# An antibody Fv against a dioxygenase LigA domain

The target, an extradiol ring-cleavage dioxygenase LigAB LigA subunit domain-containing protein from Chloroflexota: MSSLQLNAIATRALLDNQFQAAILNGPRRERLNDFDLSEEEIEAVMSIEAPNVDLFIRRLGHLMTTPHLAA

The starting Fv: VH: QVQLVQSGAEVKKPGSSVKVSCKASGGSIRNYIIGWVRQAPGQGLEWVGSVVPILDKTNYARKFQGRVTITADKSSNIAYMELTSLRFEDTAVYYCARQPGSDVLDILKALTTIMDVWGQGTTVTVSS VL: QSALTQPPSASGSPGQSVTISCTGTYNDIDDDYYVSWYQQHAGKVPKLMIFEDNKRPSGVPDRFSGSKSGNTASLTVSGLQAEDEADYYCSSETDKLFNQVFGGGTKLTVL

Modelled complex:
Amino acid sequence: MSSLQLNAIATRALLDNQFQAAILNGPRRERLNDFDLSEEEIEAVMSIEAPNVDLFIRRLGHLMTTPHLAA
Amino acid sequence: QVQLVQSGAEVKKPGSSVKVSCKASGGSIRNYIIGWVRQAPGQGLEWVGSVVPILDKTNYARKFQGRVTITADKSSNIAYMELTSLRFEDTAVYYCARQPGSDVLDILKALTTIMDVWGQGTTVTVSS
Amino acid sequence: QSALTQPPSASGSPGQSVTISCTGTYNDIDDDYYVSWYQQHAGKVPKLMIFEDNKRPSGVPDRFSGSKSGNTASLTVSGLQAEDEADYYCSSETDKLFNQVFGGGTKLTVL
Repeated sequence: MSSLQLNAIATRALLDNQFQAAILNGPRRERLNDFDLSEEEIEAVMSIEAPNVDLFIRRLGHLMTTPHLAA
Repeated sequence: QVQLVQSGAEVKKPGSSVKVSCKASGGSIRNYIIGWVRQAPGQGLEWVGSVVPILDKTNYARKFQGRVTITADKSSNIAYMELTSLRFEDTAVYYCARQPGSDVLDILKALTTIMDVWGQGTTVTVSS
Repeated sequence: QSALTQPPSASGSPGQSVTISCTGTYNDIDDDYYVSWYQQHAGKVPKLMIFEDNKRPSGVPDRFSGSKSGNTASLTVSGLQAEDEADYYCSSETDKLFNQVFGGGTKLTVL
């Protein structure tokens, strides 16, 4: 998964209410095409079912590998 | 390596305010979430709130909403927690703690809300 | 905020295994919300032992393990040693991003 692009999606969803509405209840695939995502990544994000932006972003984060903590 | 050093112990009267500082070294506070956790004598850990400096977003436990203000000064690398209208039950050790971060924006890593580096704690005593 | 329920105490003899439970309500511990575990020795600051339900930070012995099923998370300490005597706290993400909640803590005694 492209961590740069998924983080950009999450940040925009937190800061831009119009983007948030489109990603939750509107033309999500069209909005995802604004990002440099593979078809596999687009399908993964399209499969997310969430009633609100907080859960969408949380499930988006679950698509990514968790970083190891600094020693 | 990252370290968090907190301001010294405080003795306060009921109804007053306290402002505890948390200075980060070994990394930039703008890349972390800084959380605040308190522990009353003989009691467990209680989450107070946090700040996400890169988003200018603050988060507060409902219990403290309206009495707590958490801030971050990215230029000085210091986070602050101010608690107002102090009560006897606010007597506790107040810890700041960092969620692990990277040197770039990585908000999805911050969602895990883990606290891997802790300050030494600041004892706040509220007494008449 | 919802509280997480831990037993107030647990005990075991050296070499045994002890499991500490952490039970939430339906908007706390579940598949969407990661659980962490913290160890606190008397007079010391807390230390992260488990994150993301079952992962260990660098430097934490593999005799500490975590699991989660339904609304209950568990910390298991195998090969119990005297140094494991401490307070243990679970914490969980909540339905609000960046928020978390702690359990009441479990005092682990090594007999």

The site is largely helical, spanning target L6 to L15 and D54 to M64. Heavy CDR-H3 reaches both stretches, while light CDR-L1 and CDR-L3 mainly face the second. Numbering is sequential along each chain. Nothing here has been assayed: all structures and effects on binding are model predictions.

## CDR-H3 and the light-chain loops

Round 1 makes heavy L108T with light P57L and T94Y. Heavy L108 nestles among target L6, N7, A10, L60, G61 and M64, light T94 has a backbone hydrogen bond to target R58, and light P57 makes no lasting contact. Set against the starting design, the variant is a weaker predicted binder. Heavy T108 keeps only target M64, and the hydrogen bonds to target N7 from heavy 106 and 108 disappear, as does the light 94 bond. Threonine is probably too short and polar for this pocket.

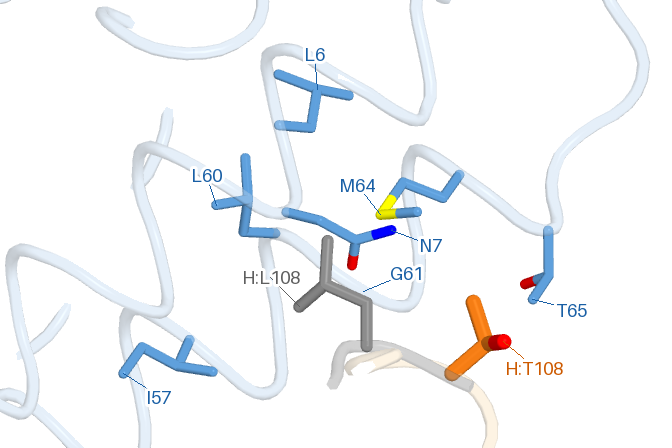
Heavy L108T among target L6, N7, I57, L60, G61 and M64, with the old side chain gray, the new one orange and the target blue. The close-ups each come from a single predicted structure, whose polar contacts are dashed; only those that persist from model to model count as bonds in the text.

Round 2 combines heavy D106T with light D32N, Y34H and L97T. Heavy D106 hydrogen-bonds to target N7. Light D32 forms a salt bridge with target R59, Y34 rests on target H62, and L97 lies against target D54, I57 and R58. Compared with the starting design, these edits are predicted to reduce affinity sharply. No reliable pose emerges, perhaps because charge and nonpolar contact are removed together.

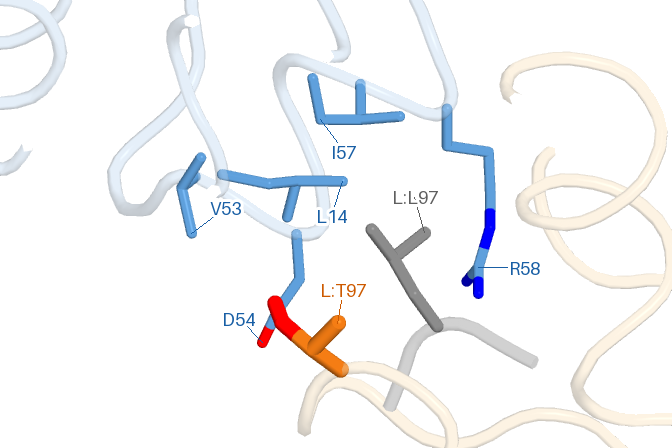
Light L97T with target L14, D54, I57 and R58.

Round 3 tries heavy I114L with light P57I and F98M. Only light F98 touches the target, grazing L14. Incorporating these edits is expected to reduce affinity. Heavy L114 and the backbone of light S58 pick up target L69, but heavy L111 leaves target I57 and light M98 has no stable contact. Reaching the target's tail apparently does not offset losses at the main site.

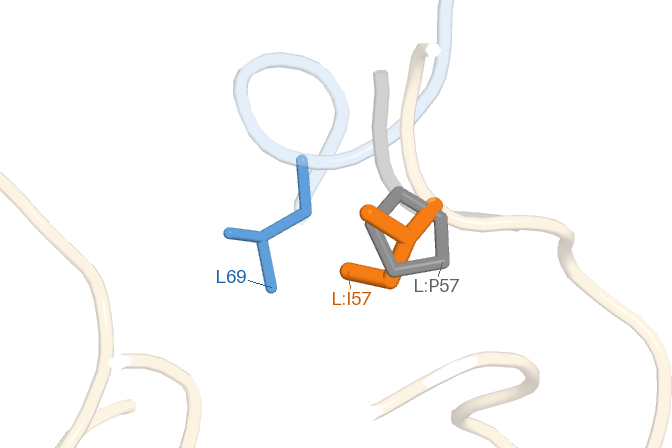
Light P57I beside target L69.

Round 4 brings heavy G101E and A110G with light K96N and N99T. Of these, only light K96 meets the target, brushing D54 and R58. There is reason to expect weaker binding. Light N96 gains a backbone hydrogen bond to target R58 and the others remain out of contact, so the contacts do not explain the decline.

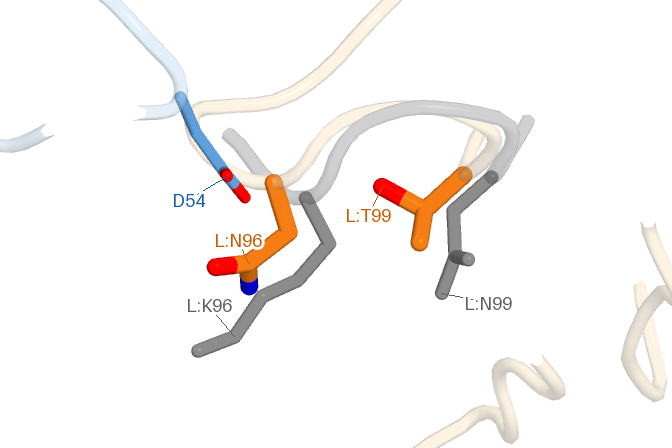
Light K96N and N99T near target D54.

Round 5 makes heavy L55E with light P57W and L97N. Heavy L55 rests on target L15, and light L97 on target D54, I57 and R58. The prediction for this variant is a large loss in affinity. It cannot be placed reliably, plausibly because two contacting leucines turn polar. The starting design remains the best so far.

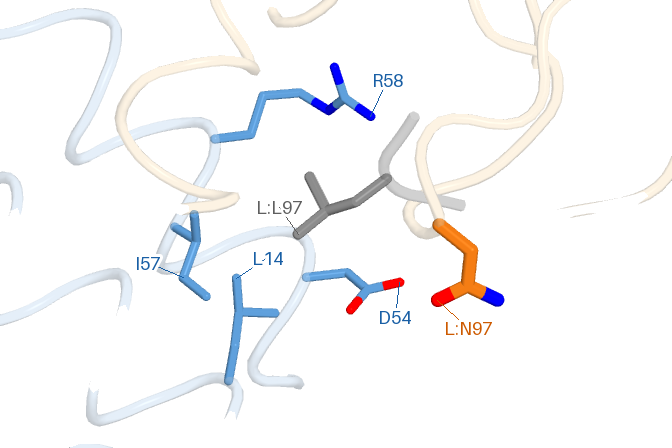
Light L97N, laid onto the earlier pose, with target L14, D54, I57 and R58.

## Around target I57 and R58

Round 6 joins heavy L111I and T112R to light K96N. Heavy L111 contacts target I57, heavy T112 has no lasting partner, and light K96 skims target D54 and R58. Set against the starting design, this variant is a stronger predicted binder, and its edits carry forward. Heavy I111 spans target I57 and R58, light N96 again bonds to R58, and heavy I107 gains target L14. Isoleucine's branching may fit better here, though no edit is isolated.

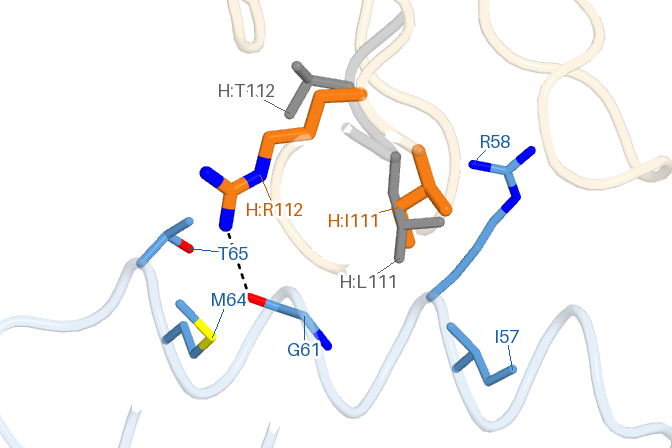
Heavy L111I and T112R with target I57, R58, G61, M64 and T65.

Round 7 makes light D31Q, Y34N and L97I. Light D31 grazes target H62, Y34 leans on it, and L97 covers target D54, I57 and R58. Compared with the best design so far, the set is predicted to reduce affinity. Light I97 keeps the leucine's contacts, but Q31 and N34 leave target H62. Heavy D106 loses target N7, which bonds to the heavy L105 backbone instead, and heavy I107 loses target L14. These scattered losses may add up.

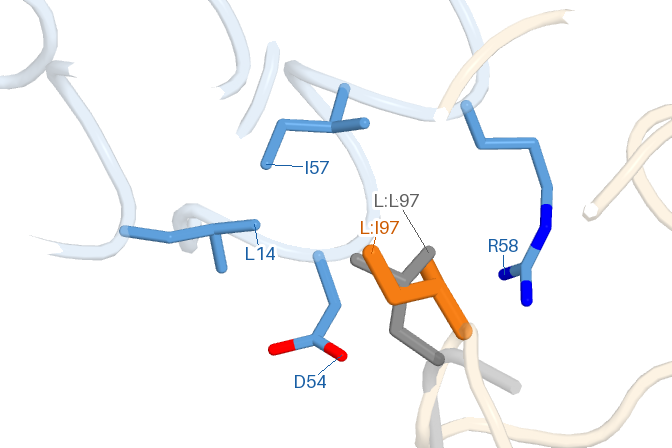
Light L97I with target L14, D54, I57 and R58.

Round 8 tries heavy I107L with light D30G and E93P. Heavy I107 touches target A10 and L14 and has a backbone bond to N7. Light E93 forms a salt bridge with target R58, while light D30 has no steady partner. Incorporating these edits is expected to lower affinity. Heavy L107 retains its contacts, and light P93 still lies against target R58 without the salt bridge. Target N7 again trades heavy D106 for the heavy L105 backbone, which may contribute.

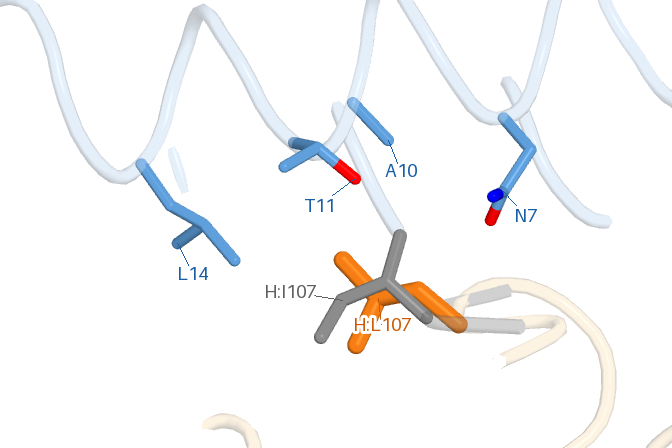
Heavy I107L with target N7, A10, T11 and L14.

## CDR-H3 at the N7 helix

Round 9 combines heavy L108Y with light D32Y, Y34Q and L97Q. Heavy L108 fills the pocket between target N7 and G61, and the light residues contact target R59, H62 and I57, respectively, among others. There is reason to expect much weaker binding. No dependable pose is found. Tyrosine may crowd the pocket, while the light edits remove a charge and a nonpolar contact.

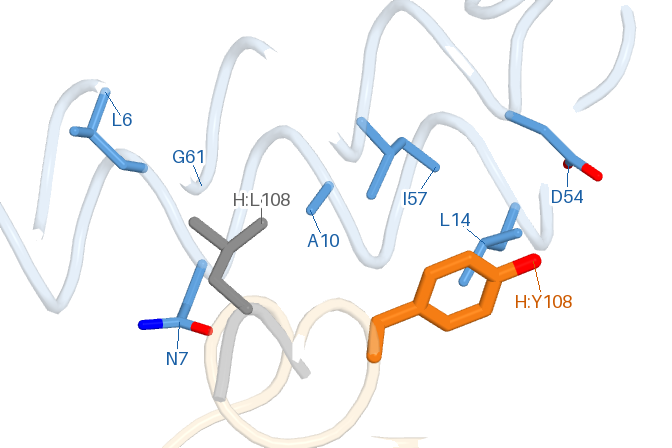
Heavy L108Y, laid onto the earlier pose, with target L6, N7, A10, I57 and G61.

Round 10 makes heavy I107L and L108P with light D31G and Y34I. Both heavy residues bond to target N7 through their backbones, and both light residues border target H62. The predicted result is a large loss in affinity. The pose is again uncertain. Proline lacks a backbone NH and restricts the loop, so it could disrupt the hold on target N7.

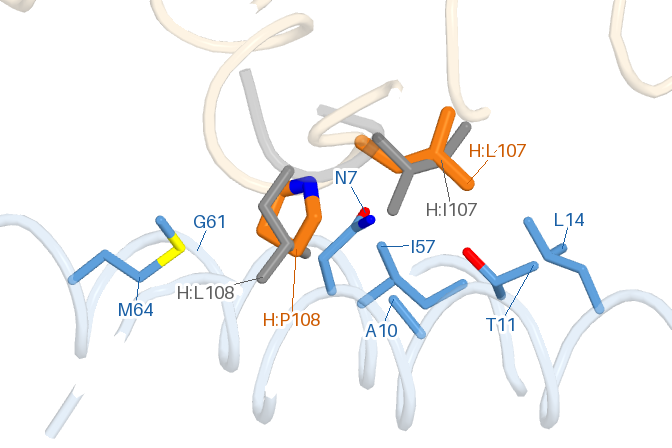
Heavy L108P and I107L with target N7, A10, L14, I57, G61 and M64.

Round 11 brings heavy L105F and I107L with light D95E. Heavy L105 has no lasting contact, heavy I107 meets target N7, A10 and L14, and light D95 grazes target D54. Set against the best design so far, the variant is a stronger predicted binder, and all three edits are kept. Heavy L107 exchanges target L14 for T11, while the other two change no contacts. The reason is unclear, especially as I107L also appears in weaker variants.

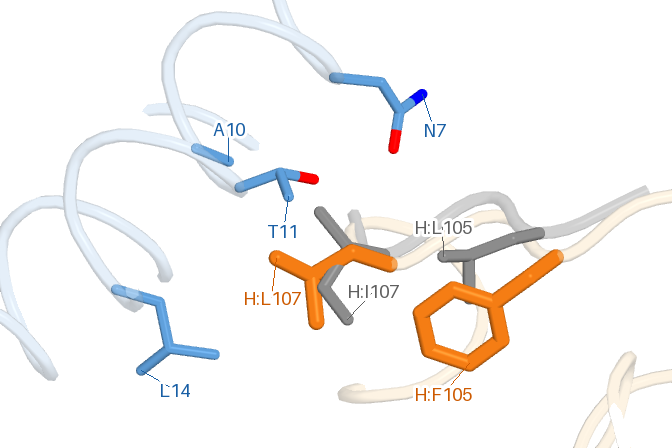
Heavy I107L and L105F with target N7, A10, T11 and L14.

## The face from D54 to H62

Round 12 makes heavy I111L with light Y34R, E95K and L97I. Heavy I111 contacts target I57, light Y34 target H62, and light L97 target D54, I57 and R58, while light E95 brushes D54. Compared with the best design so far, these edits are predicted to reduce affinity greatly. Heavy L111 only skims target I57, and target R58 loses its bond to the light 97 backbone and its packing with light E93. Added positive charge may also be unwelcome near target R58 and R59.

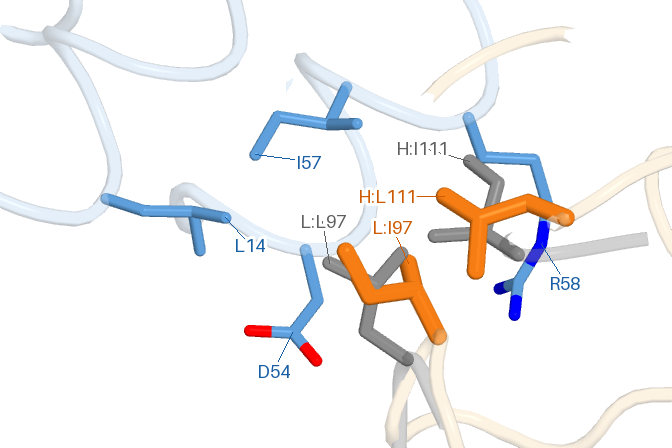
Light L97I and heavy I111L with target L14, D54, I57 and R58.

Round 13 joins heavy S102D and T113G to light Y34T and E93P. Neither heavy residue has a steady contact, light Y34 rests on target H62, and light E93 pairs with target R58. Incorporating these edits is expected to boost affinity, and they carry forward. The tyrosine contact and salt bridge go, but backbone hydrogen bonds form from heavy I111 to target R58 and from light D31 to target H62. Heavy L108 also gains target I57. The loops may settle more closely, making the lost contacts dispensable.

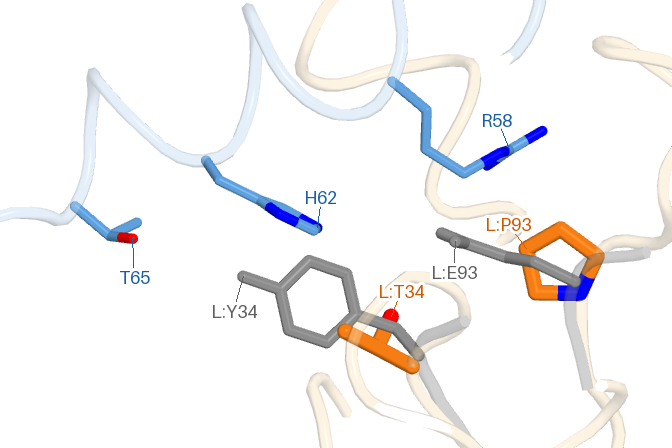
Light E93P and Y34T with target R58, H62 and T65.

Round 14 tries heavy I111R with light D32E and L97R. Heavy I111 and light L97 both lie against target R58, and light D32 pairs with target R59. There is reason to expect far weaker binding. No trustworthy pose results, probably because the new arginines replace nonpolar packing with like charges beside target R58.

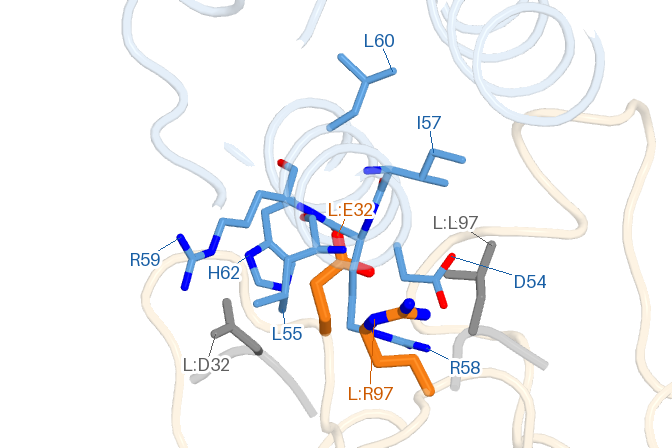
Light L97R and D32E, laid onto the earlier pose, with target D54, L55, I57, R58, R59 and H62.

Round 15 restores starting residues through heavy L107I, I111L and R112T. Heavy L107 meets target N7 and A10, I111 holds target R58, and R112 grazes target G61, M64 and T65. The prediction is a large loss in affinity. Heavy L111 loses the backbone bond to target R58, T112 falls out of contact, and L108 leaves target I57. Renewed contacts with target L14 and L15 apparently cannot compensate, suggesting that the three replaced residues matter as a group.

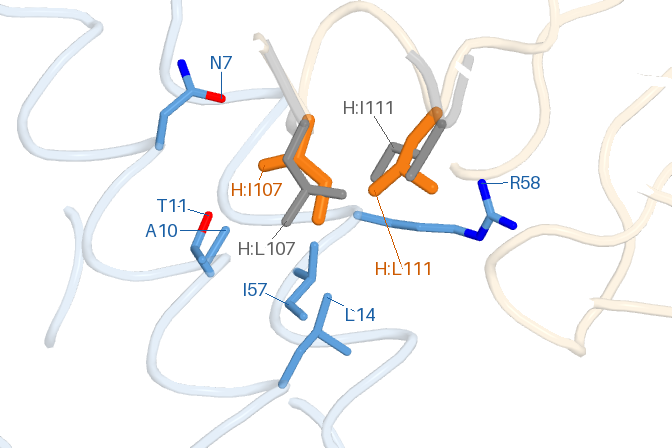
Heavy L107I and I111L with target N7, A10, L14, I57 and R58.

## What this target wants

The best design overall comes from round 13, with a confidently modelled interface and far stronger predicted binding than the start. It carries heavy S102D, L105F, I107L, L111I, T112R and T113G, and light Y34T, E93P, D95E and K96N.

Its sequence: VH: QVQLVQSGAEVKKPGSSVKVSCKASGGSIRNYIIGWVRQAPGQGLEWVGSVVPILDKTNYARKFQGRVTITADKSSNIAYMELTSLRFEDTAVYYCARQPGDDVFDLLKAIRGIMDVWGQGTTVTVSS VL: QSALTQPPSASGSPGQSVTISCTGTYNDIDDDYTVSWYQQHAGKVPKLMIFEDNKRPSGVPDRFSGSKSGNTASLTVSGLQAEDEADYYCSSPTENLFNQVFGGGTKLTVL

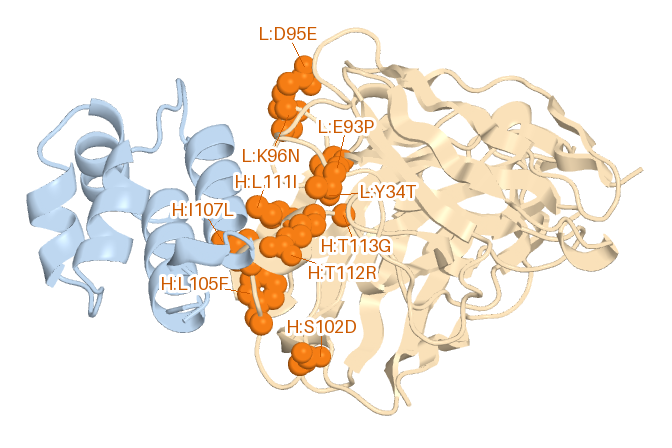
The final complex, with the target pale blue, the binder pale orange and changed side chains as orange spheres.

The predictions favor leucine at heavy 108, bridging the target's helices, with heavy D106 and the backbones of heavy 107 and 108 holding target N7. Around target I57 and R58 they favor aliphatic side chains, namely leucine at light 97 and isoleucine at heavy 111, supported by backbone hydrogen bonds. Light D32 supplies the negative charge for target R59, while light Y33 rests on target R58 and light F98 on target L14. Light 34 and 93 can give up their aromatic ring and charge in a suitable context.

The predictions disfavor polar or charged residues at light 97, threonine, tyrosine or proline at heavy 108, replacing light D32, and adding positive charge directly against target R58. Every edit comes in a group, so these preferences remain inferences.